Designing a minibinder against phosphinothricin acetyltransferase

A tryptophan closes the run of loop residues that makes up much of this site on phosphinothricin acetyltransferase from Phycisphaerae. Lysines, an arginine and a serine precede it, and a helix end and another loop lie nearby. All structures and changes in binding described here were computed, and none was checked by experiment.

Target sequence: MRIRLMQREDCGPVADVLNHAISTGIAHFGTVMTNEDEVRADWEATRAVYPWLVAGSDDDSFIGFAKASAWKSRKAYAWTVESGIYLVEGAQGKGVGSALYESLFTALRAQGYRVVLAGVSVPNPASERLHETLGMRRVGDIAPAGYKHGQWVDVRIYQKLLSPCDGTDIPMPIRDVQSTWDELEAKKQVNT

Starting binder, 64 residues: MKLSYDEEEEGYWAEVDGNAYFLDALGRIWRYDADDDDDDDDNGVIVGYLPSASLSDFLRFVAR

Folding the sequences together gives this model.
């Protein structure tokens, strides 16, 4: 399994896995199917500042993706992101989610982000276990948070502190995704 | 097009064709739709990124 930055060719598979989540469950609050062009537009607009990571099998088949996005627009929130993660059907329980999120958190920390928030529609035992096993703290439930597929849906909010946030610590300016990723990849090669 | 500087948020507003755009100090470009009566600033979407946060590049971006 290899984890890499998303490429333009991944927009189709990303749209497909999102659409599976939209159409078959409560894990994604979208009620209208997306498409490759919408995914590409979002990716192109955000990828310089927010990482989009893809997991591929040994033959480079798409297994899933994880990304970060802005939580809120005001300057005070600039160091907090939301995360999302989606795997193709049948890829669960194989360590793919943990590997994607560990790589995402490593990139976000290196960029200078400080806080990750993840909303999990509950019940979703696999996703709940993933977030808890990664050491994310449950900070609250929004019950109910939304309405989808004829039912009210609760959302559990998890938090990851990427580095300590004490009252004297001044956050760094946020670095771009590509240069940060290149540095992380170069360190892996030096340590072999 | 109307242009202004927001001293509190340290960025530039540009209004083009009824949409508001905001270039923040981090270089992110936000768009806020004209028909949105919501005063909550959480309704913006990121539509681009300018590494230098240059005003001239921002004006070119929104003029497209």
């Amino acid at each position: 399994m290899r984890i890499r930055l998303m490429q333009r060719e991944d927009c189709g598979p990303v749209a497909d896995v999102l659409n599976h989540a939209i159409s078959t469950g409560i894990a994604h609050f979208g009620t209208v199917m997306t498409n490759e062009d919408e995914v590409r537009a979002d990716w192109e607009a955000t990828r310089a500042v927010y990482p989009w990571l893809v997991a591929g099998s040994d033959d480079d088949s798409f297994i899933g993706f994880a990304k970060a996005s802005a939580w809120k627009s005001r300057k005070a929130y600039a160091w907090t992101v939301e995360s999302g993660i989606y795997l193709v059907e049948g890829a669960q329980g194989k360590g793919v989610g943990s590997a994607l999120y560990e790589s995402l958190f490593t990139a976000l920390r290196a960029q200078g982000y400080r806080v990750v928030l993840a909303g999990v529609s509950v019940p979703n035992p696999a996703s709940e276990r993933l977030h808890e096993t990664l050491g994310m703290r449950r900070v609250g439930d929004i019950a109910p948070a939304g309405y989808k597929h004829g039912q009210w849906v609760d959302v559990r909010i998890y938090q990851k502190l990427l580095s300590p946030c004490d009252g004297t610590d001044i956050p760094m300016p946020i670095r771009d995704v590509q240069s940060t990723w290149d540095e992380l990849e170069a360190k892996k090669q030096v340590n072999t | 097009m109307k242009l202004s500087y927001d001293e509190e948020e340290e960025g530039y507003w540009a209004e083009v064709d009824g949409n508001a755009y905001f270039l923040d100090a981090l270089g992110r470009i936000w768009r806020y739709d004209a028909d949105d009566d919501d005063d909550d600033d959480d309704n913006g979407v990121i539509v681009g990124y300018l590494p230098s946060a240059s005003l001239s590049d921002f004006l070119r971006f929104v003029a497209r």

Each design mutated the best design so far, initially this starting binder, for which no reliable bound pose was found.

The first design combined W30→F, in the binder's fourth strand, with D41→L, in a loop. Neither original residue had contacts that could be assigned. The variant was predicted to associate less readily than the start. It too lacked a dependable pose, leaving the decline unexplained, and it was dropped.

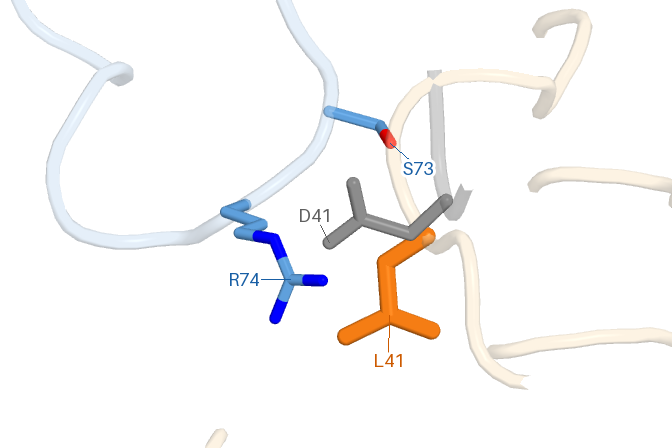
The binder's D41→L beside target S73 and R74, with the old side chain gray, the new one orange and target residues blue. These views use one predicted model apiece and draw its polar contacts as dashes; the description keeps to bonds found in a majority of the models.

The next design paired D41→L with another loop mutation, A25→P, again at positions with no known contacts. The modelled complex seemed about as tightly bound as before. Its pose was still uncertain, and the start was retained.

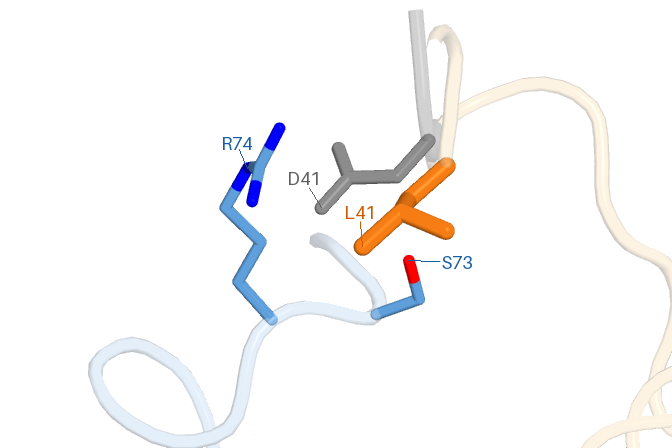
The binder's D41→L near target S73 and R74.

E8→D and E9→H shortened one acidic loop residue and replaced its neighbor with histidine, neither having an established partner. Together they likely made a looser binder. No trustworthy pose emerged to show why, and both were discarded.

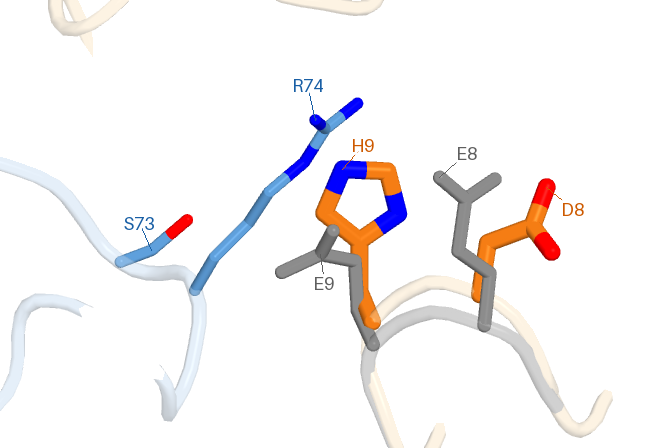
E9→H and E8→D near target S73 and R74, with the old binder laid onto the new pose.

D41→L was then combined with I46→M, in the fifth strand, where the isoleucine's contacts were likewise unknown. The predicted effect on binding was favorable, and both mutations were carried forward. A credible pose now appeared: binder L41 rested against target R74 and made a backbone hydrogen bond to S73, while binder M46 packed against target T46 and Y50. Flexible, nonpolar methionine may have suited that threonine and aromatic ring. The earlier D41→L designs had not helped, which pointed toward M46, although it was never tested alone.

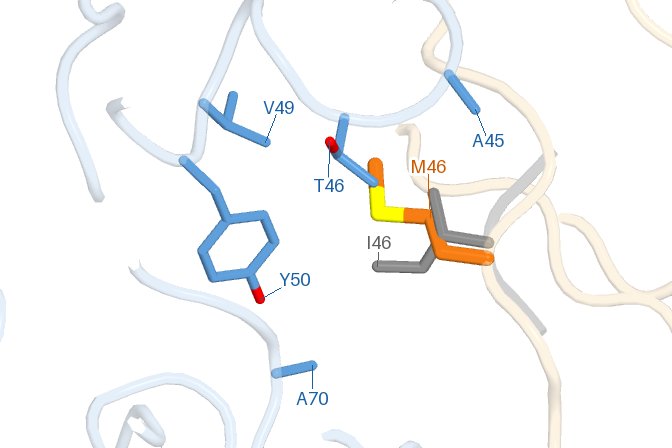
The binder's I46→M among target A45, T46, V49, Y50 and A70.

E10→D shortened a second-strand glutamate that formed a salt bridge with target K75, and V47→A trimmed a fifth-strand valine that grazed target A45. The variant roughly kept its predicted affinity. Binder D10 only brushed K75, presumably for lack of reach, and A47 still grazed A45. The salt bridge thus appeared dispensable in this combination. Neither mutation was kept.

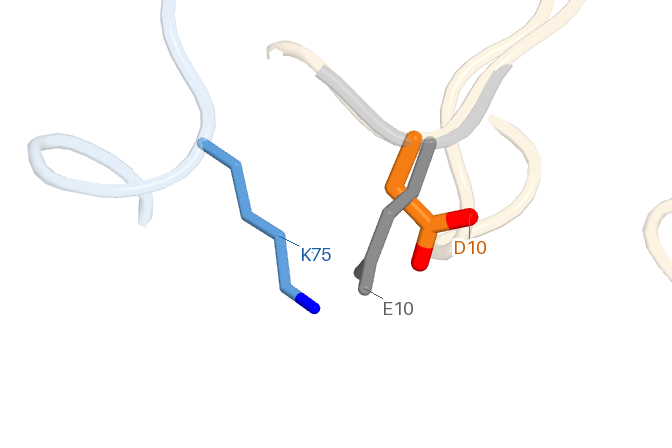
The binder's E10→D beside target K75.

A25→P altered a residue with no lasting target contact, while L41→D replaced the leucine lying against target R74 and bonded to S73. This design was predicted to associate about as readily as the best design so far. Binder P25 skimmed target K75, and D41 preserved the leucine's contacts while adding a salt bridge to R74. Binder E9 gained contacts with R74 and the K75 backbone, but binder D42 lost its own bridge to R74. The arginine may simply have traded acidic partners. The pair was not adopted.

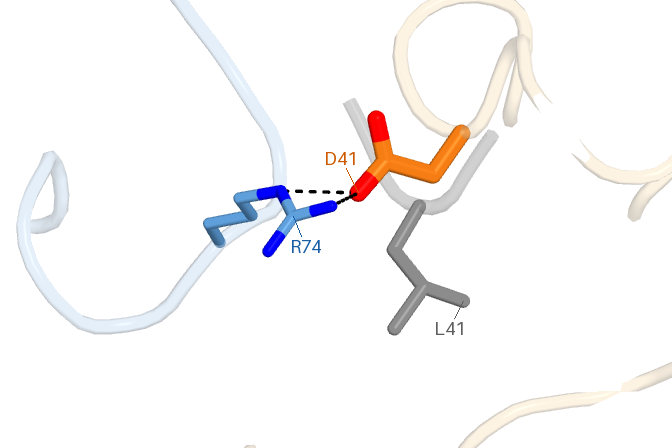
The binder's L41→D beside target R74.

E10→L removed the acid paired with target K75, and G44→D added a side chain to a loop glycine that made a backbone hydrogen bond to target S73. The computed complex seemed more loosely bound, and the design was set aside. Binder L10 packed against K75, D44 hydrogen bonded to S73, and L26 settled against target A78. However, binder L41 lost its hold on S73 and R74, and D42 came away from target K72. Replacing glycine may have distorted this binder loop, though the lost charge at position 10 could also have mattered.

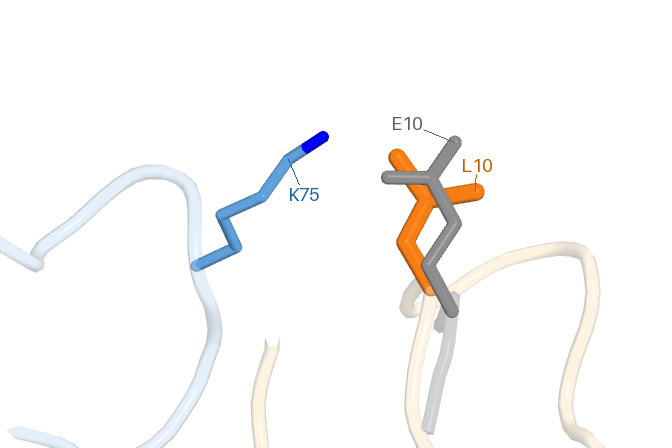
The binder's E10→L beside target K75.

A25→P was next joined by L26→F, at the adjacent loop leucine, which only lightly touched target A78. The pair likely made a tighter binder and became part of the best design so far. Binder F26 packed against target K75, A78 and W79, P25 skimmed K75, and binder E9 gained a hydrogen bond to the K75 backbone. The broad ring plausibly covered nonpolar surface that leucine had left exposed, although proline may have helped to position it.

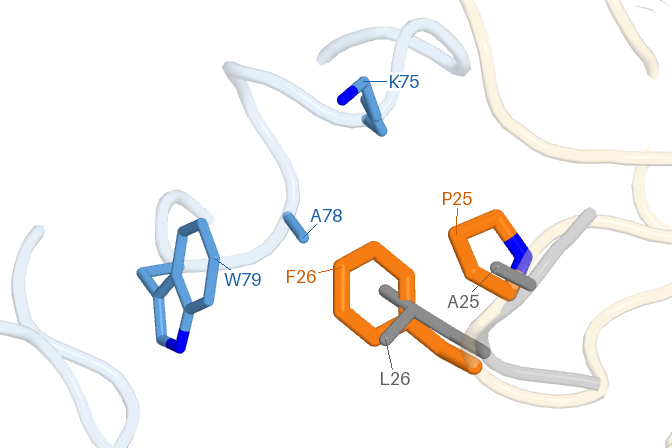
The binder's L26→F and A25→P beside target K75, A78 and W79.

M46→K and Y49→N changed the fifth strand, where the methionine lay against target T46 and Y50 and the tyrosine against target A48 and V49. The predicted effect was strongly unfavorable, and both were rejected. The variant had no reliable pose. Putting a charge and a small amide against this largely nonpolar patch probably removed important packing, but their separate costs were unknown.

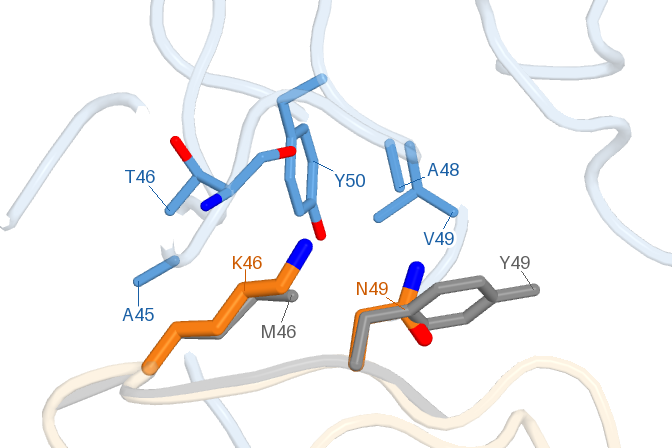
M46→K and Y49→N near target A45, T46, A48, V49 and Y50, with the two designs superimposed.

Y32→F removed the hydroxyl from a fourth-strand tyrosine that hydrogen bonded to target S73, and D36→I changed a loop residue with no persistent contact. The variant gained predicted affinity, and both mutations were kept. Binder F32 only grazed S73, I36 made no stable contact, and binder N43 acquired a backbone hydrogen bond to S73. The serine may have found a better partner in the loop, but the contacts did not clearly explain the gain.

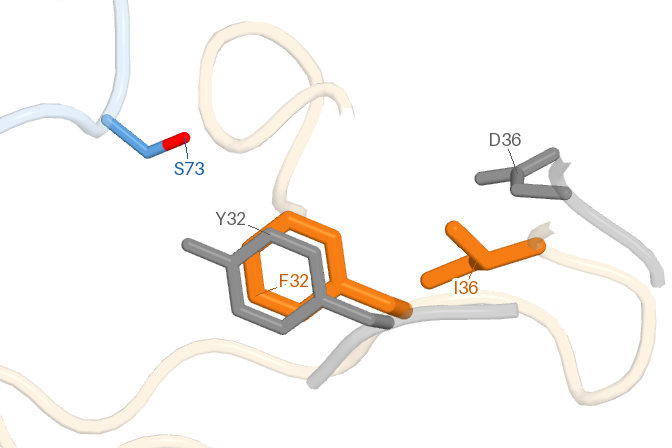
The binder's Y32→F and D36→I, shown with target S73.

E9→K reversed the charge of a residue that packed and formed a salt bridge with target R74 and hydrogen bonded to the K75 backbone. With it came Y49→N, at the tyrosine covering target A48 and V49. This design was predicted to associate far less readily and was abandoned. Binder K9 merely brushed K75, and N49 reached only V49. Repulsion from the basic target loop and reduced nonpolar coverage probably both counted, though neither was isolated.

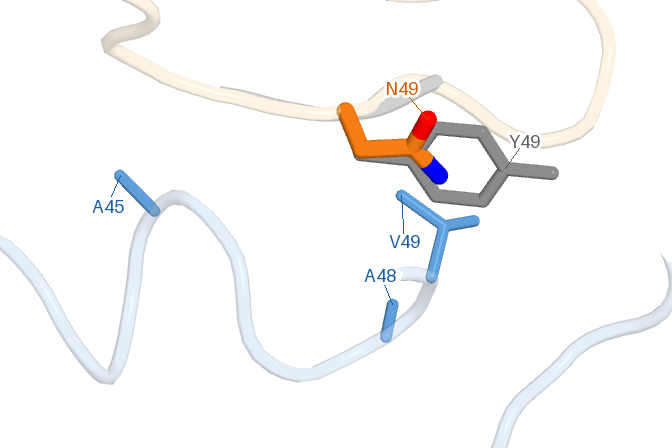
The binder's Y49→N beside target A45, A48 and V49.

F32→Y and L41→D restored two starting residues, replacing the phenylalanine that grazed target S73 and the leucine that contacted S73 and R74. The modelled complex seemed more loosely bound, so the reversions were dropped. Binder Y32 hydrogen bonded to S73 and D41 formed a salt bridge with R74, but position 41 lost its earlier contacts. Binder D42 also lost its backbone bonds to S73, and binder R28 left target A78. Since D41 had been tolerated alongside A25→P, the cost probably depended on its surroundings, with the new side-chain bonds failing to offset lost backbone pairing.

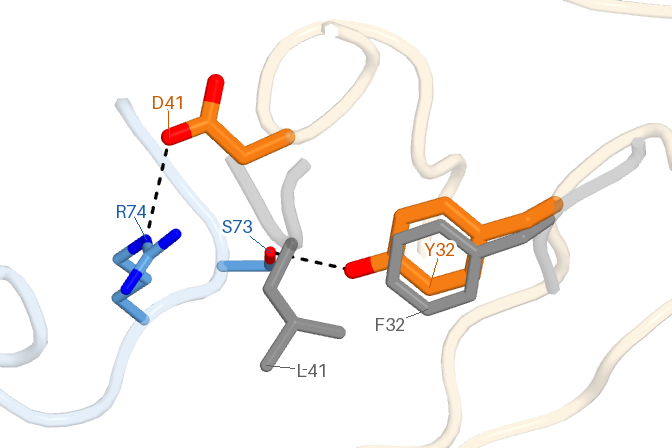
The binder's L41→D and F32→Y beside target S73 and R74.

R28→Q replaced a fourth-strand arginine that hydrogen bonded to target Y50 and packed against A78, while G48→L enlarged a fifth-strand glycine just touching target A45. They likely made a much looser binder and were discarded. No dependable pose remained. Glutamine may have been too short to span the arginine's partners, or leucine may have crowded the target helix.

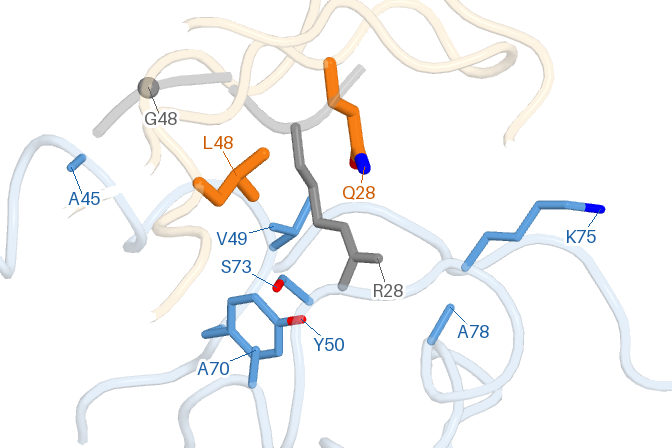
R28→Q and G48→L near target A45, V49, Y50, A70, S73, K75 and A78, with the two designs superimposed.

D37→T and N43→F changed a loop aspartate without regular target contact and the asparagine making a backbone hydrogen bond to target S73. The predicted effect was about neutral, and neither was retained. Binder T37 formed no lasting contact and F43 kept the bond, as would be expected if it depended little on the side chain.

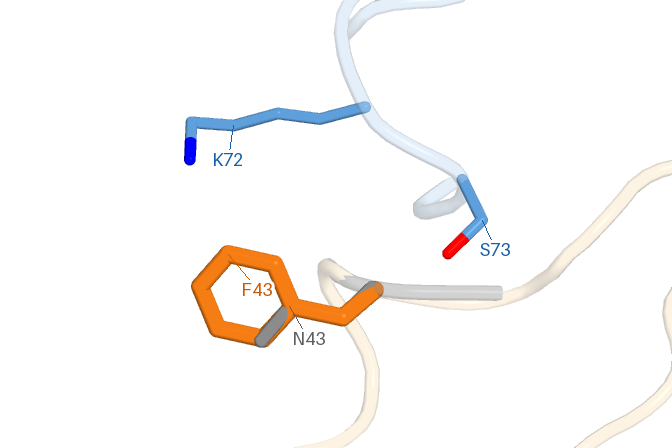
The binder's N43→F beside target K72 and S73.

W30→F shrank a ring that packed against target A70 and S73, and D39→A removed a loop acid that grazed target R74. The variant gained predicted affinity, and both were kept. Binder F30 packed against S73 alone, A39 had no persistent contact, and binder N43 lost its bond to S73. These losses did not explain the gain. W30→F had also been in the first, poorer design, so any benefit from it probably depended on context.

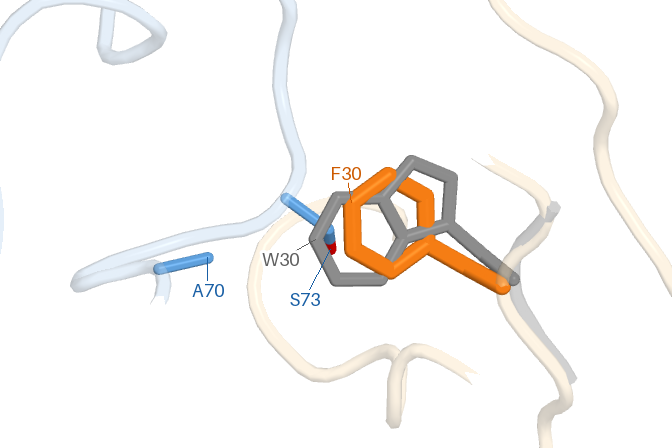
The binder's W30→F beside target A70 and S73.

That design was the best overall, with a confidently modelled interface and far better predicted binding than the start. It carried A25→P, L26→F, W30→F, Y32→F, D36→I, D39→A, D41→L and I46→M.

Final binder: MKLSYDEEEEGYWAEVDGNAYFLDPFGRIFRFDADIDDADLDNGVMVGYLPSASLSDFLRFVAR

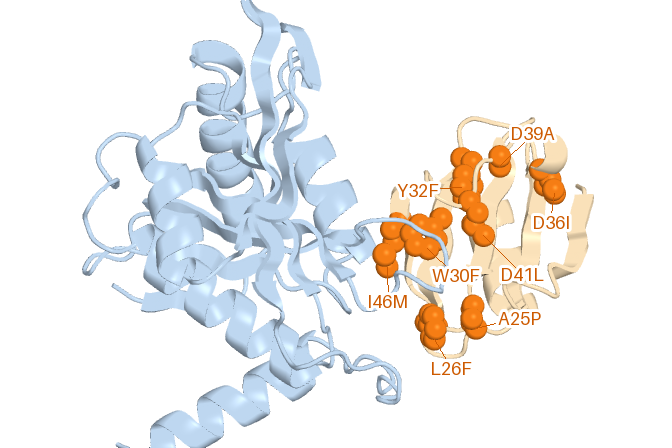
The whole final complex, with the target pale blue, the binder pale orange and side chains that differ from the start as orange spheres.

The predictions favored nonpolar and aromatic side chains on the target's nonpolar patches: binder F26 against K75, A78 and W79, M46 against T46 and Y50, and Y49 against A48 and V49. Binder R28 supplied a long link between target Y50 and A78. The basic target loop was best met by acids, with binder E9 and D42 paired to R74 and, less critically, E10 to K75. Target S73 took backbone hydrogen bonds from the binder loop at L41, D42 and G44, with binder F30 packed beside it and phenylalanine preferred at 32.

Because mutations came in pairs, the warnings were inferences too. The predictions argued against a positive charge at binder position 9, charged or small polar residues at 46 and 49, shortening R28, and enlarging the glycines at 44 and 48. They also favored preserving backbone pairing with target S73 over adding side-chain bonds at its expense.